Designing a minibinder against GrpE

The surface our binder covers on the Leptospira protein GrpE is mostly helical, a long hydrophobic strip with charged residues along its borders. The binder has 66 residues and lays its first two helices along that strip. Every structure and outcome here comes from computation, and none has been confirmed by experiment.

Here is the target: MAEETNQSLEDQNVQVEEGQTISDEAIEQAVEGAEKELDNAKKEIESLKDSWLRERAEFQNYKRRTANDLLNARKESIKKFAEGLTGALDNLERVSNVPNQTPEVVAFVEGIKMVQKEFYSVLEKEGIKRLDPKGQPFDPMLMEAIASEESAEFTEETVVETYQAGYYHEEGESKQSIRPARVKVGKPQS

And here is the starting binder: EMTLEEKIREVKASLREAKRAVDDFDDDGFADDQSDALDKMLDALERILEKFAKKDGDDDLDVLLR

A model of the two together, with the target as the first chain:
């Protein structure tokens, strides 16, 4: 075996230099090899650290997106529930809006109104609001015009009558219709 | 114009539709407070209907509204 710069700790038998245990050159090569291995290990640690930081950031972004997706799925489920409930609410409104003549009918209607108030309260806690837009400007995002009339008294399309209340989900200033209000619209004369 | 009997019929229809909507809804979507409120409202409708389906009619409104 040639004894040149290729002395290594695992290369051959450890020999004293023709009988020496330690030589200055053998020590220097061992130290240089250890320093190179240490430097390579430090570089690998930094690479792994950088990789871990990137993966942690990506995981935090995934967590944020997943939490938002779950919130949106819950909101969509509640909107579908409200949509299924609108028929029941319409029936209660019909019962409540008829003129009352006898004390028995008045007592029944007052009980129904209390329950209606609780239904609306539950929906409102989830951002779902009832729209009865009589006297308001017509809004095609939340309303459906099923009848119209023309009159000089109108300067813009205005809701004259609500045939069926609408429901919408409100989040901040954003409004998304669940069921449009069905209305009669008053239009300016041409 | 609706008679009391017609009003009772409409409220029974409302109760059926409300129960269906609750049954079709995944309960995991509501907080416990909201589920309890829905159950209480359905119970209140049932109690109102039971009271006014009887001949004496209207004594228990205060109890139903507690």
């Amino acid at each position: 075996m040639a004894e040149e710069t290729n002395q290594s700790l695992e290369d051959q038998n450890v020999q004293v230099e023709e009988g020496q245990t330690i030589s200055d050159e053998a020590i220097e090569q061992a130290v240089e090899g250890a320093e190179k291995e240490l430097d390579n290990a430090k570089k690998e640690i930094e690479s792994l650290k950088d990789s871990w930081l990137r993966e942690r950031a990506e995981f935090q972004n995934y967590k944020r997106r997943t939490a938002n997706d779950l919130l949106n799925a819950r909101k969509e489920s509640i909107k579908k529930f409200a949509e299924g409930l609108t028929g029941a609410l319409d029936n209660l409104e019909r019962v409540s809006n008829v003129p009352n003549q006898t004390p028995e009918v008045v007592a029944f209607v007052e009980g129904i109104k209390m329950v209606q108030k609780e239904f609306y309260s539950v929906l409102e806690k989830e951002g779902i609001k009832r729209l009865d837009p009589k006297g308001q400007p017509f809004d095609p995002m939340l309303m459906e015009a099923i009848a119209s009339e023309e009159s000089a008294e109108f300067t813009e399309e205005t809701v004259v009558e609500t045939y069926q209340a609408g429901y919408y989900h409100e989040e901040g200033e954003s409004k998304q219709s669940i069921r449009p209000a069905r209305v009669k619209v008053g239009k300016p004369q041409s | 114009e609706m008679t009391l009997e017609e009003k009772i019929r409409e409220v029974k229809a409302s109760l059926r539709e409300a129960k269906r909507a609750v049954d079709d809804f995944d309960d995991d979507g509501f907080a416990d407070d909201q589920s309890d409120a829905l159950d209480k409202m359905l119970d209140a409708l049932e109690r109102i209907l039971e009271k006014f389906a009887k001949k004496d009619g209207d004594d228990d409104l205060d109890v139903l509204l507690r």

Each round makes replacements in the parent sequence, meaning the best design so far, and is judged against it.

1. The predicted binding call for p.Glu1Tyr/p.Phe30Val is a large loss. In the parent sequence, loop residue Phe30 rests against target Phe81, while Glu1 only grazes target Val98 and Pro99. The variant cannot be placed reliably on GrpE, so the contacts don't tell us which replacement is responsible. We keep the starting design.

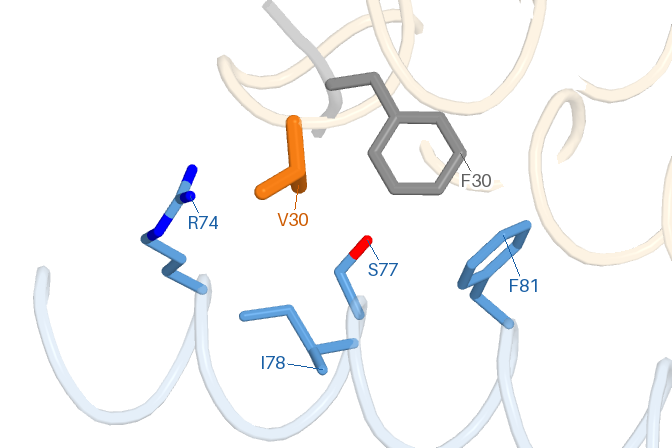
Here is p.Phe30Val, old side chain gray and new one orange, with target Arg74, Ser77, Ile78 and Phe81 in blue. Here and below, any dashes link polar atoms that lie close in one sampled model; only those that persist from model to model count as bonds in the text.

2. The thing to know about p.Glu10Asp/p.Val11Gly/p.Leu38Phe/p.Ile48Asn is that it greatly weakens the predicted interaction. Binder Val11 and Ile48, one from each helix, normally meet at target Phe108 and Ile112. Glycine removes one hydrophobic side chain and asparagine makes the other polar, which may be why no dependable arrangement emerges. The other two replacements could also contribute, and none is kept.

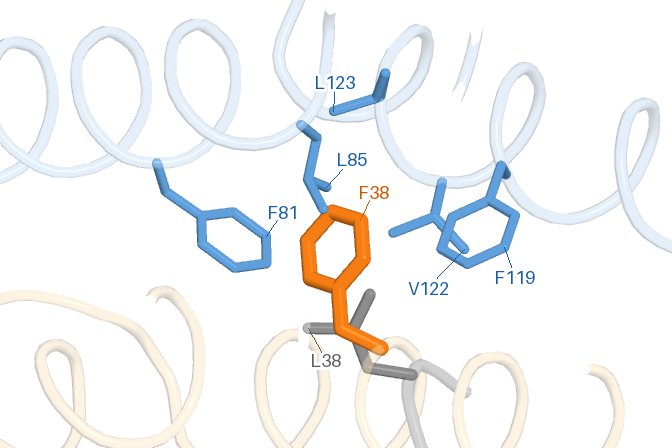
We see p.Leu38Phe among target Phe81, Leu85, Phe119, Val122 and Leu123.

3. Against the target, the p.Glu1Asp/p.Val11Ala/p.Phe30Leu/p.Leu45His variant is predicted to perform far worse than the parent sequence. Binder Val11 shrinks again, and Leu45, on the second helix against target Val115 and Phe119, becomes more polar. Poorer hydrophobic packing is a reasonable guess, but the variant's position is too uncertain to check. We set it aside.

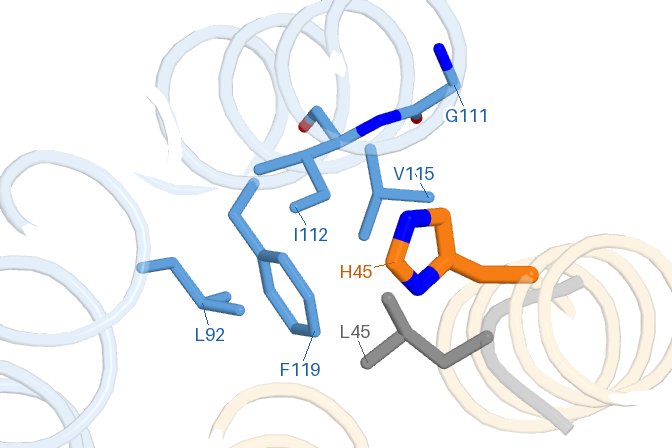
This is p.Leu45His with target Leu92, Ile112, Val115 and Phe119.

4. Against the target, p.Met41Ile/p.Phe52Tyr makes for a better predicted binder. Both sit on the second helix. Ile41 keeps target Glu118 and Phe119 but gives up Val122, and Tyr52 keeps target Glu104 and Phe108 but gives up Ala107. The contacts alone don't explain the gain, though a less flexible side chain at 41 or a hydroxyl near the polar rim might help. This becomes the parent sequence.

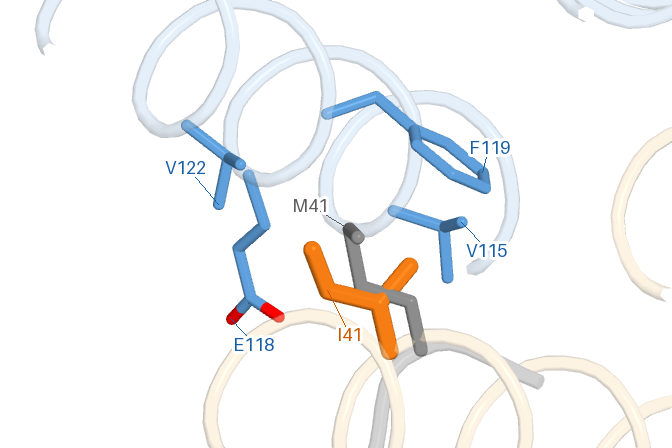
Target Val115, Glu118, Phe119 and Val122 appear around p.Met41Ile.

5. Provided p.Asp26Glu/p.Ala37Gly/p.Leu45Phe/p.Tyr52Ile is present, the binder's hold is expected to loosen sharply. Where Leu45 touches target Val115, the larger Phe45 also reaches Gly111 and Ile112. Meanwhile binder Leu4 loses target Glu104 and Val105, and binder Lys7 loses its hydrogen bond to the backbone of target Val95. Perhaps the ring pries that end away, although glycine could also destabilize the second helix. Nothing carries forward.

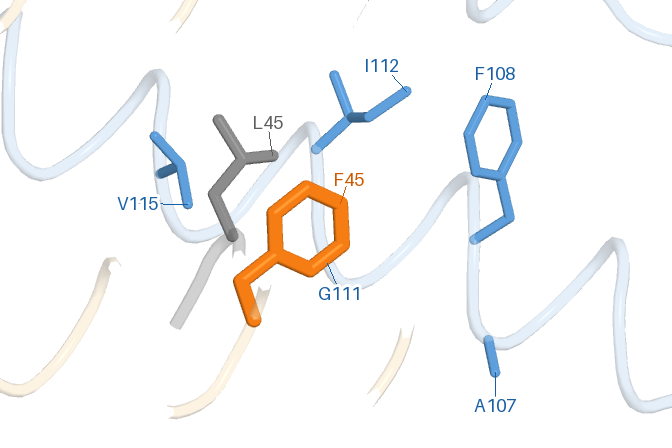
With the old binder laid onto the new pose, p.Leu45Phe appears beside target Phe108, Gly111, Ile112 and Val115.

6. Here we examine p.Gln34Glu/p.Leu38Met/p.Leu42Phe/p.Ile48Leu, and predicted binding is essentially unaffected. On the second helix, Met38 loses target Phe81 and Leu48 loses target Phe108, but both remain hydrophobic and keep their other partners. Binder Glu34 approaches the like charge of target Glu126, while binder Asp33 gains a salt bridge to target Lys125. These effects may cancel, and the parent sequence stays.

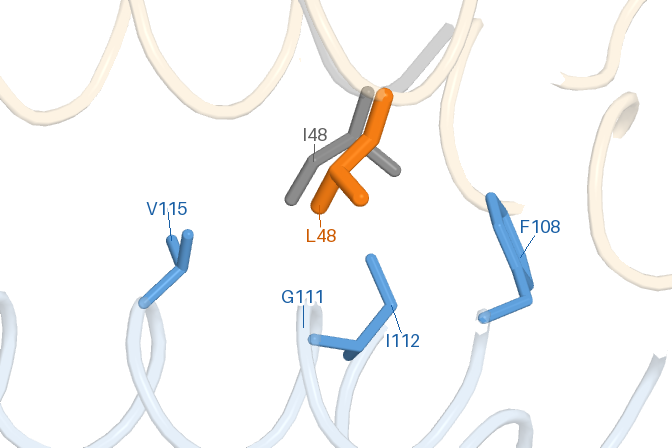
The view shows p.Ile48Leu with target Phe108, Gly111, Ile112 and Val115.

7. The predicted binding call for p.Leu38Trp/p.Ile41Leu is no real change. Trp38 keeps target Phe81, Phe119 and Val122 and adds Leu85 and Leu123, while binder Leu41 recovers target Val122. This hydrophobic patch apparently has room for a large ring, but notice that touching more of it brings no clear benefit. Leu38 and Ile41 remain.

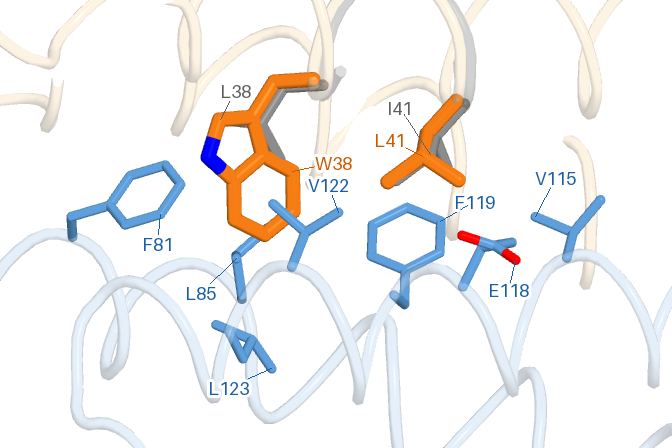
Both replacements in p.Leu38Trp/p.Ile41Leu are drawn with target Phe81, Leu85, Glu118, Phe119, Val122 and Leu123.

8. The thing to know about p.Glu10Ile/p.Ala31Asp is that it strengthens the modelled interaction. On the first helix, position 10 gives up a salt bridge to target Arg94, and isoleucine lies against target Asn91 and Val95. In the loop, Ala31 skims target Arg74, whereas Asp31 finds no lasting partner. Nonpolar packing may be worth more than that salt bridge, but we can't separate the two replacements. Both enter the parent sequence.

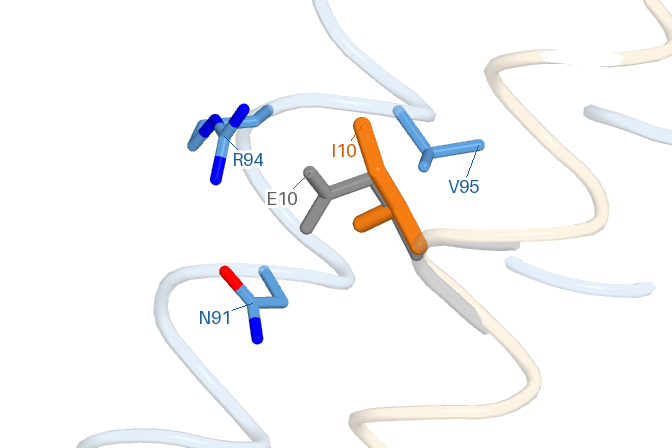
Here p.Glu10Ile is shown with target Asn91, Arg94 and Val95.

9. The p.Ser14Ala/p.Glu17Leu/p.Phe25Asn/p.Leu38Glu variant is predicted to perform far worse than the parent sequence. The binder shifts, and all four positions lose their partners, including the hydrogen bonds from Ser14 and Glu17 to the backbone of target Ala88. One suspect is binder Glu38, since burying a charge among target Phe81, Phe119 and Val122 should be costly. We discard the set.

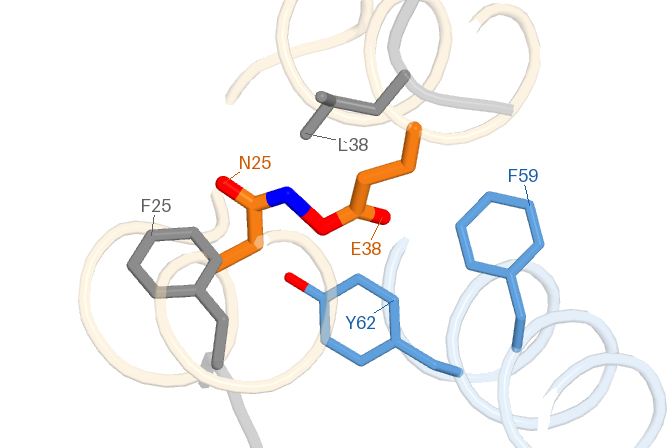
The old binder is laid onto the new pose to show p.Phe25Asn/p.Leu38Glu, with target Phe59 and Tyr62.

10. Against the target, p.Leu4Glu/p.Ala18Pro makes for a much worse predicted binder. Leu4 ordinarily nestles against target Glu104, Val105 and Phe108, so glutamate would bring a charge to a largely nonpolar site beside another acid. Proline at 18 would probably disturb the first helix. Either could explain why no trustworthy placement appears, and we keep neither.

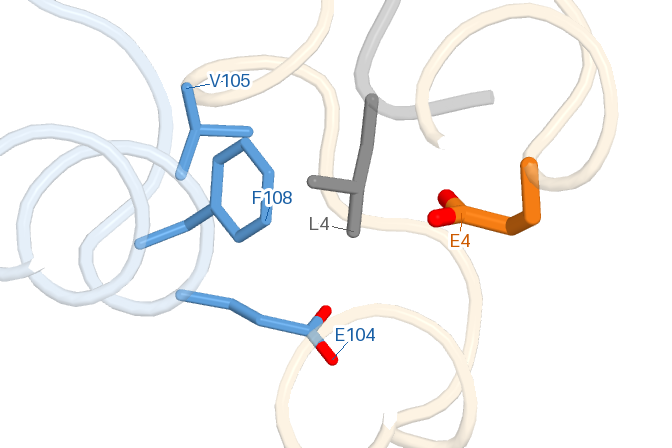
With the variant laid onto the earlier pose, p.Leu4Glu appears by target Glu104, Val105 and Phe108.

11. With p.Ser14Tyr/p.Phe25Met present, the binder's hold is expected to loosen greatly. Tyr14 reaches target Phe119, but binder positions 14 and 17 both lose their hydrogen bonds to target Ala88, and binder Val11 loses target Leu92. Met25 also gives up target Ser77. A plausible reading is that tyrosine is too bulky where the first helix runs close to GrpE. The parent sequence stands.

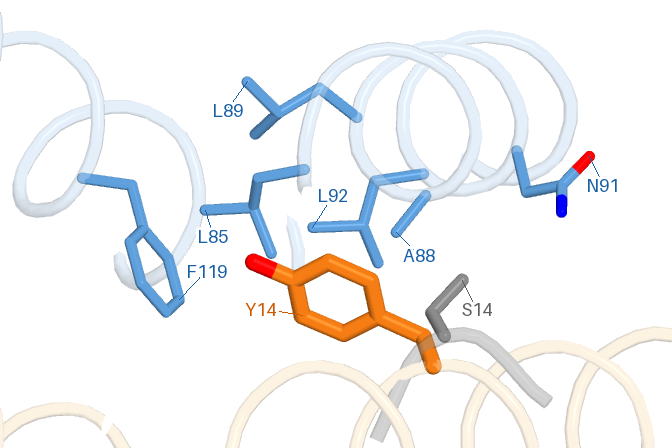
We see p.Ser14Tyr with target Leu85, Ala88, Leu92 and Phe119.

12. Here we examine p.Phe25Glu/p.Tyr52Phe, and computed binding is about the same. Glu25 loses target Ser77 and Ile78 yet still touches Phe81, suggesting that this end of the first helix can manage without an aromatic ring. Binder Phe52 regains target Ala107 while keeping Glu104 and Phe108. Neither replacement is adopted.

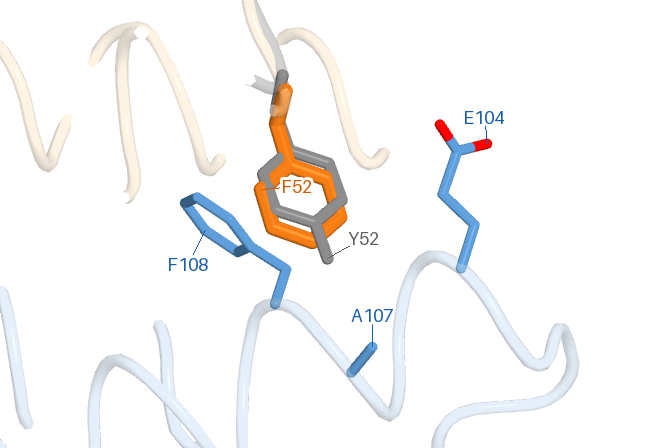
This is p.Tyr52Phe beside target Glu104, Ala107 and Phe108.

13. The predicted binding call for p.Glu1Thr/p.Tyr52Met is no appreciable change. The binder's first residue has no stable partner before or after. Met52 loses target Glu104 but stays against Phe108, so a flexible hydrophobic side chain seems able to stand in for the ring. We stay with the parent sequence.

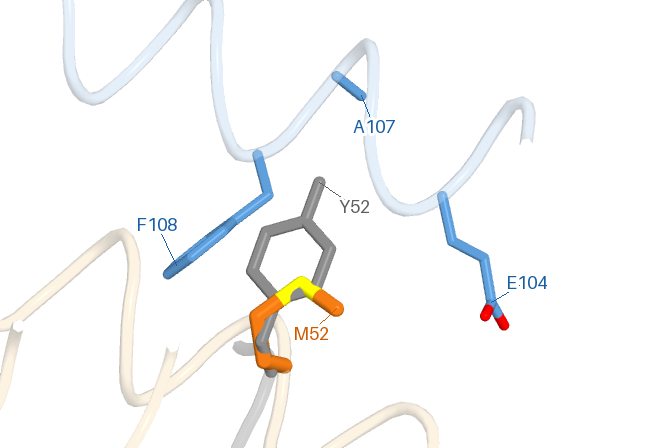
Target Glu104, Ala107 and Phe108 are drawn around p.Tyr52Met.

14. The thing to know about p.Asp28Asn/p.Lys55Phe is that it leaves the predicted interaction much as it is. Asp28 only brushes target Arg74, while Lys55, on the second helix, forms a salt bridge with target Glu104. Neither new residue engages GrpE consistently, which suggests that this peripheral bridge contributes little. Both replacements are dropped.

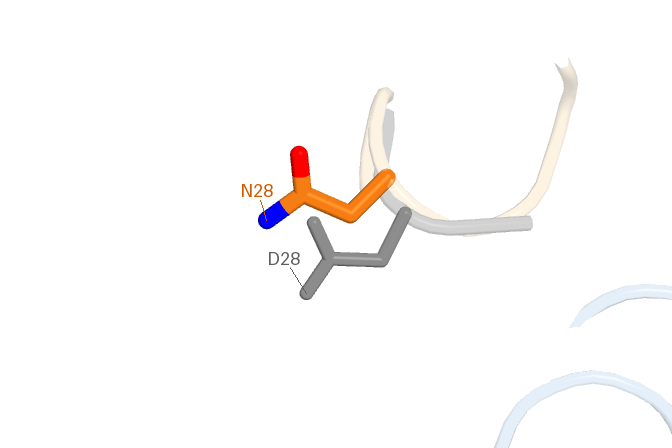
Here is p.Asp28Asn, with no target residue near enough to draw.

15. Against the target, the p.Ser14Ala/p.Phe30Gly/p.Gln34Asp/p.Asp60Glu variant is predicted to perform better than the parent sequence. Ala14 stays against target Ala88 and Leu92 without serine's hydrogen bond, and Gly30 gives up target Phe81 and Glu126. Asp34 forms a salt bridge with target Lys125 despite the neighboring Glu126, and binder Asp28 gains one with target Lys80. Glu60, on the third helix, has no regular partner. The smaller loop residue may let the charges pair up, though no replacement is tested alone. All four carry forward.

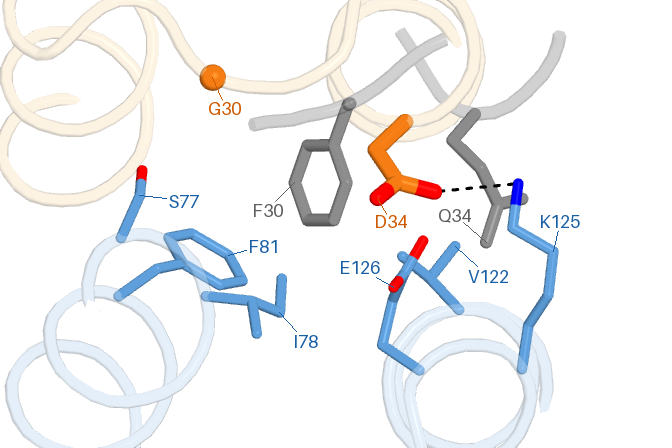
The view shows p.Phe30Gly/p.Gln34Asp with target Ser77, Phe81, Lys125 and Glu126.

16. Against the target, p.Lys7Leu/p.Lys55Asn makes for essentially unchanged predicted binding. On the first helix, Leu7 keeps target Val95 and Phe108, trading Val105 and Val109 for Val98. Lysine probably serves here through its hydrocarbon stem, which leucine can mimic. Binder position 55 again loses its bridge to target Glu104 without evident cost. The parent sequence is retained.

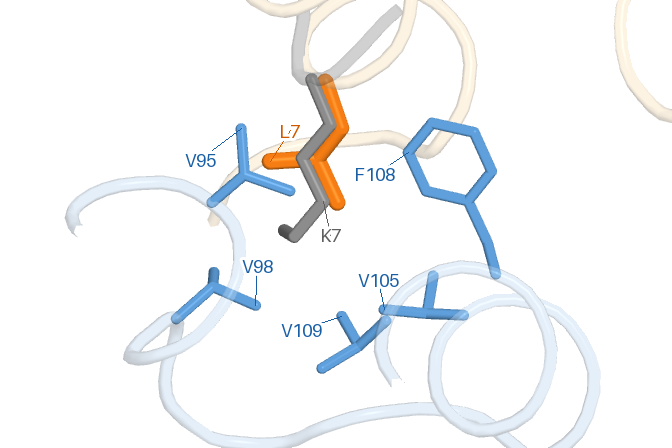
We see p.Lys7Leu among target Val95, Val98, Val105, Phe108 and Val109.

The best design overall combines rounds 4, 8 and 15. It is predicted to bind far better than the start, with a confidently modelled interface in which binder Asp31 now also pairs with target Arg74.

Here is its sequence: EMTLEEKIRIVKAALREAKRAVDDFDDDGGDDDDSDALDKILDALERILEKYAKKDGDDELDVLLR

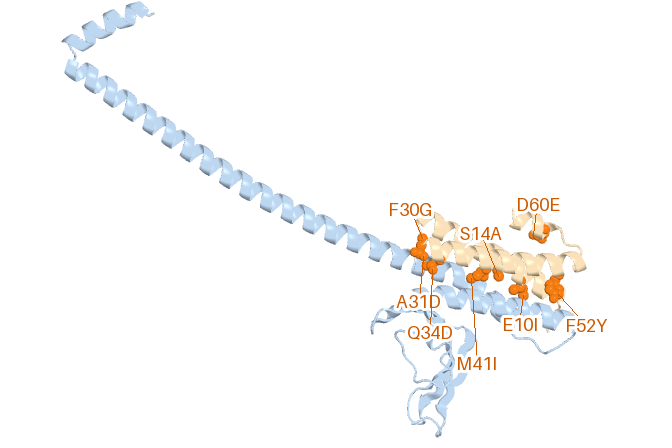
The whole final complex shows the target in pale blue, the binder in pale orange, and side chains that differ from the start as orange spheres.

So what does GrpE want from a binder? The predictions favor a continuous hydrophobic face. Binder Leu4, Ile8, Val11, Ile48, Tyr52 and the stem of Lys7 gather around target Phe108, while binder Leu38, Ile41 and Leu45 cover the stretch from target Val115 to Val122. Positions 38 and 52 accept several sizeable, mostly nonpolar side chains. The favored design also has isoleucine at 10, small residues at 14 and 30, and acids at 28, 31 and 34 facing target Lys80, Arg74 and Lys125.

The predictions argue against acids at binder positions 4 and 38, shrinking Val11, bulk at 14, rings at 45, asparagine at 48 and proline within the first helix. Each of those warnings is an inference from replacements made together.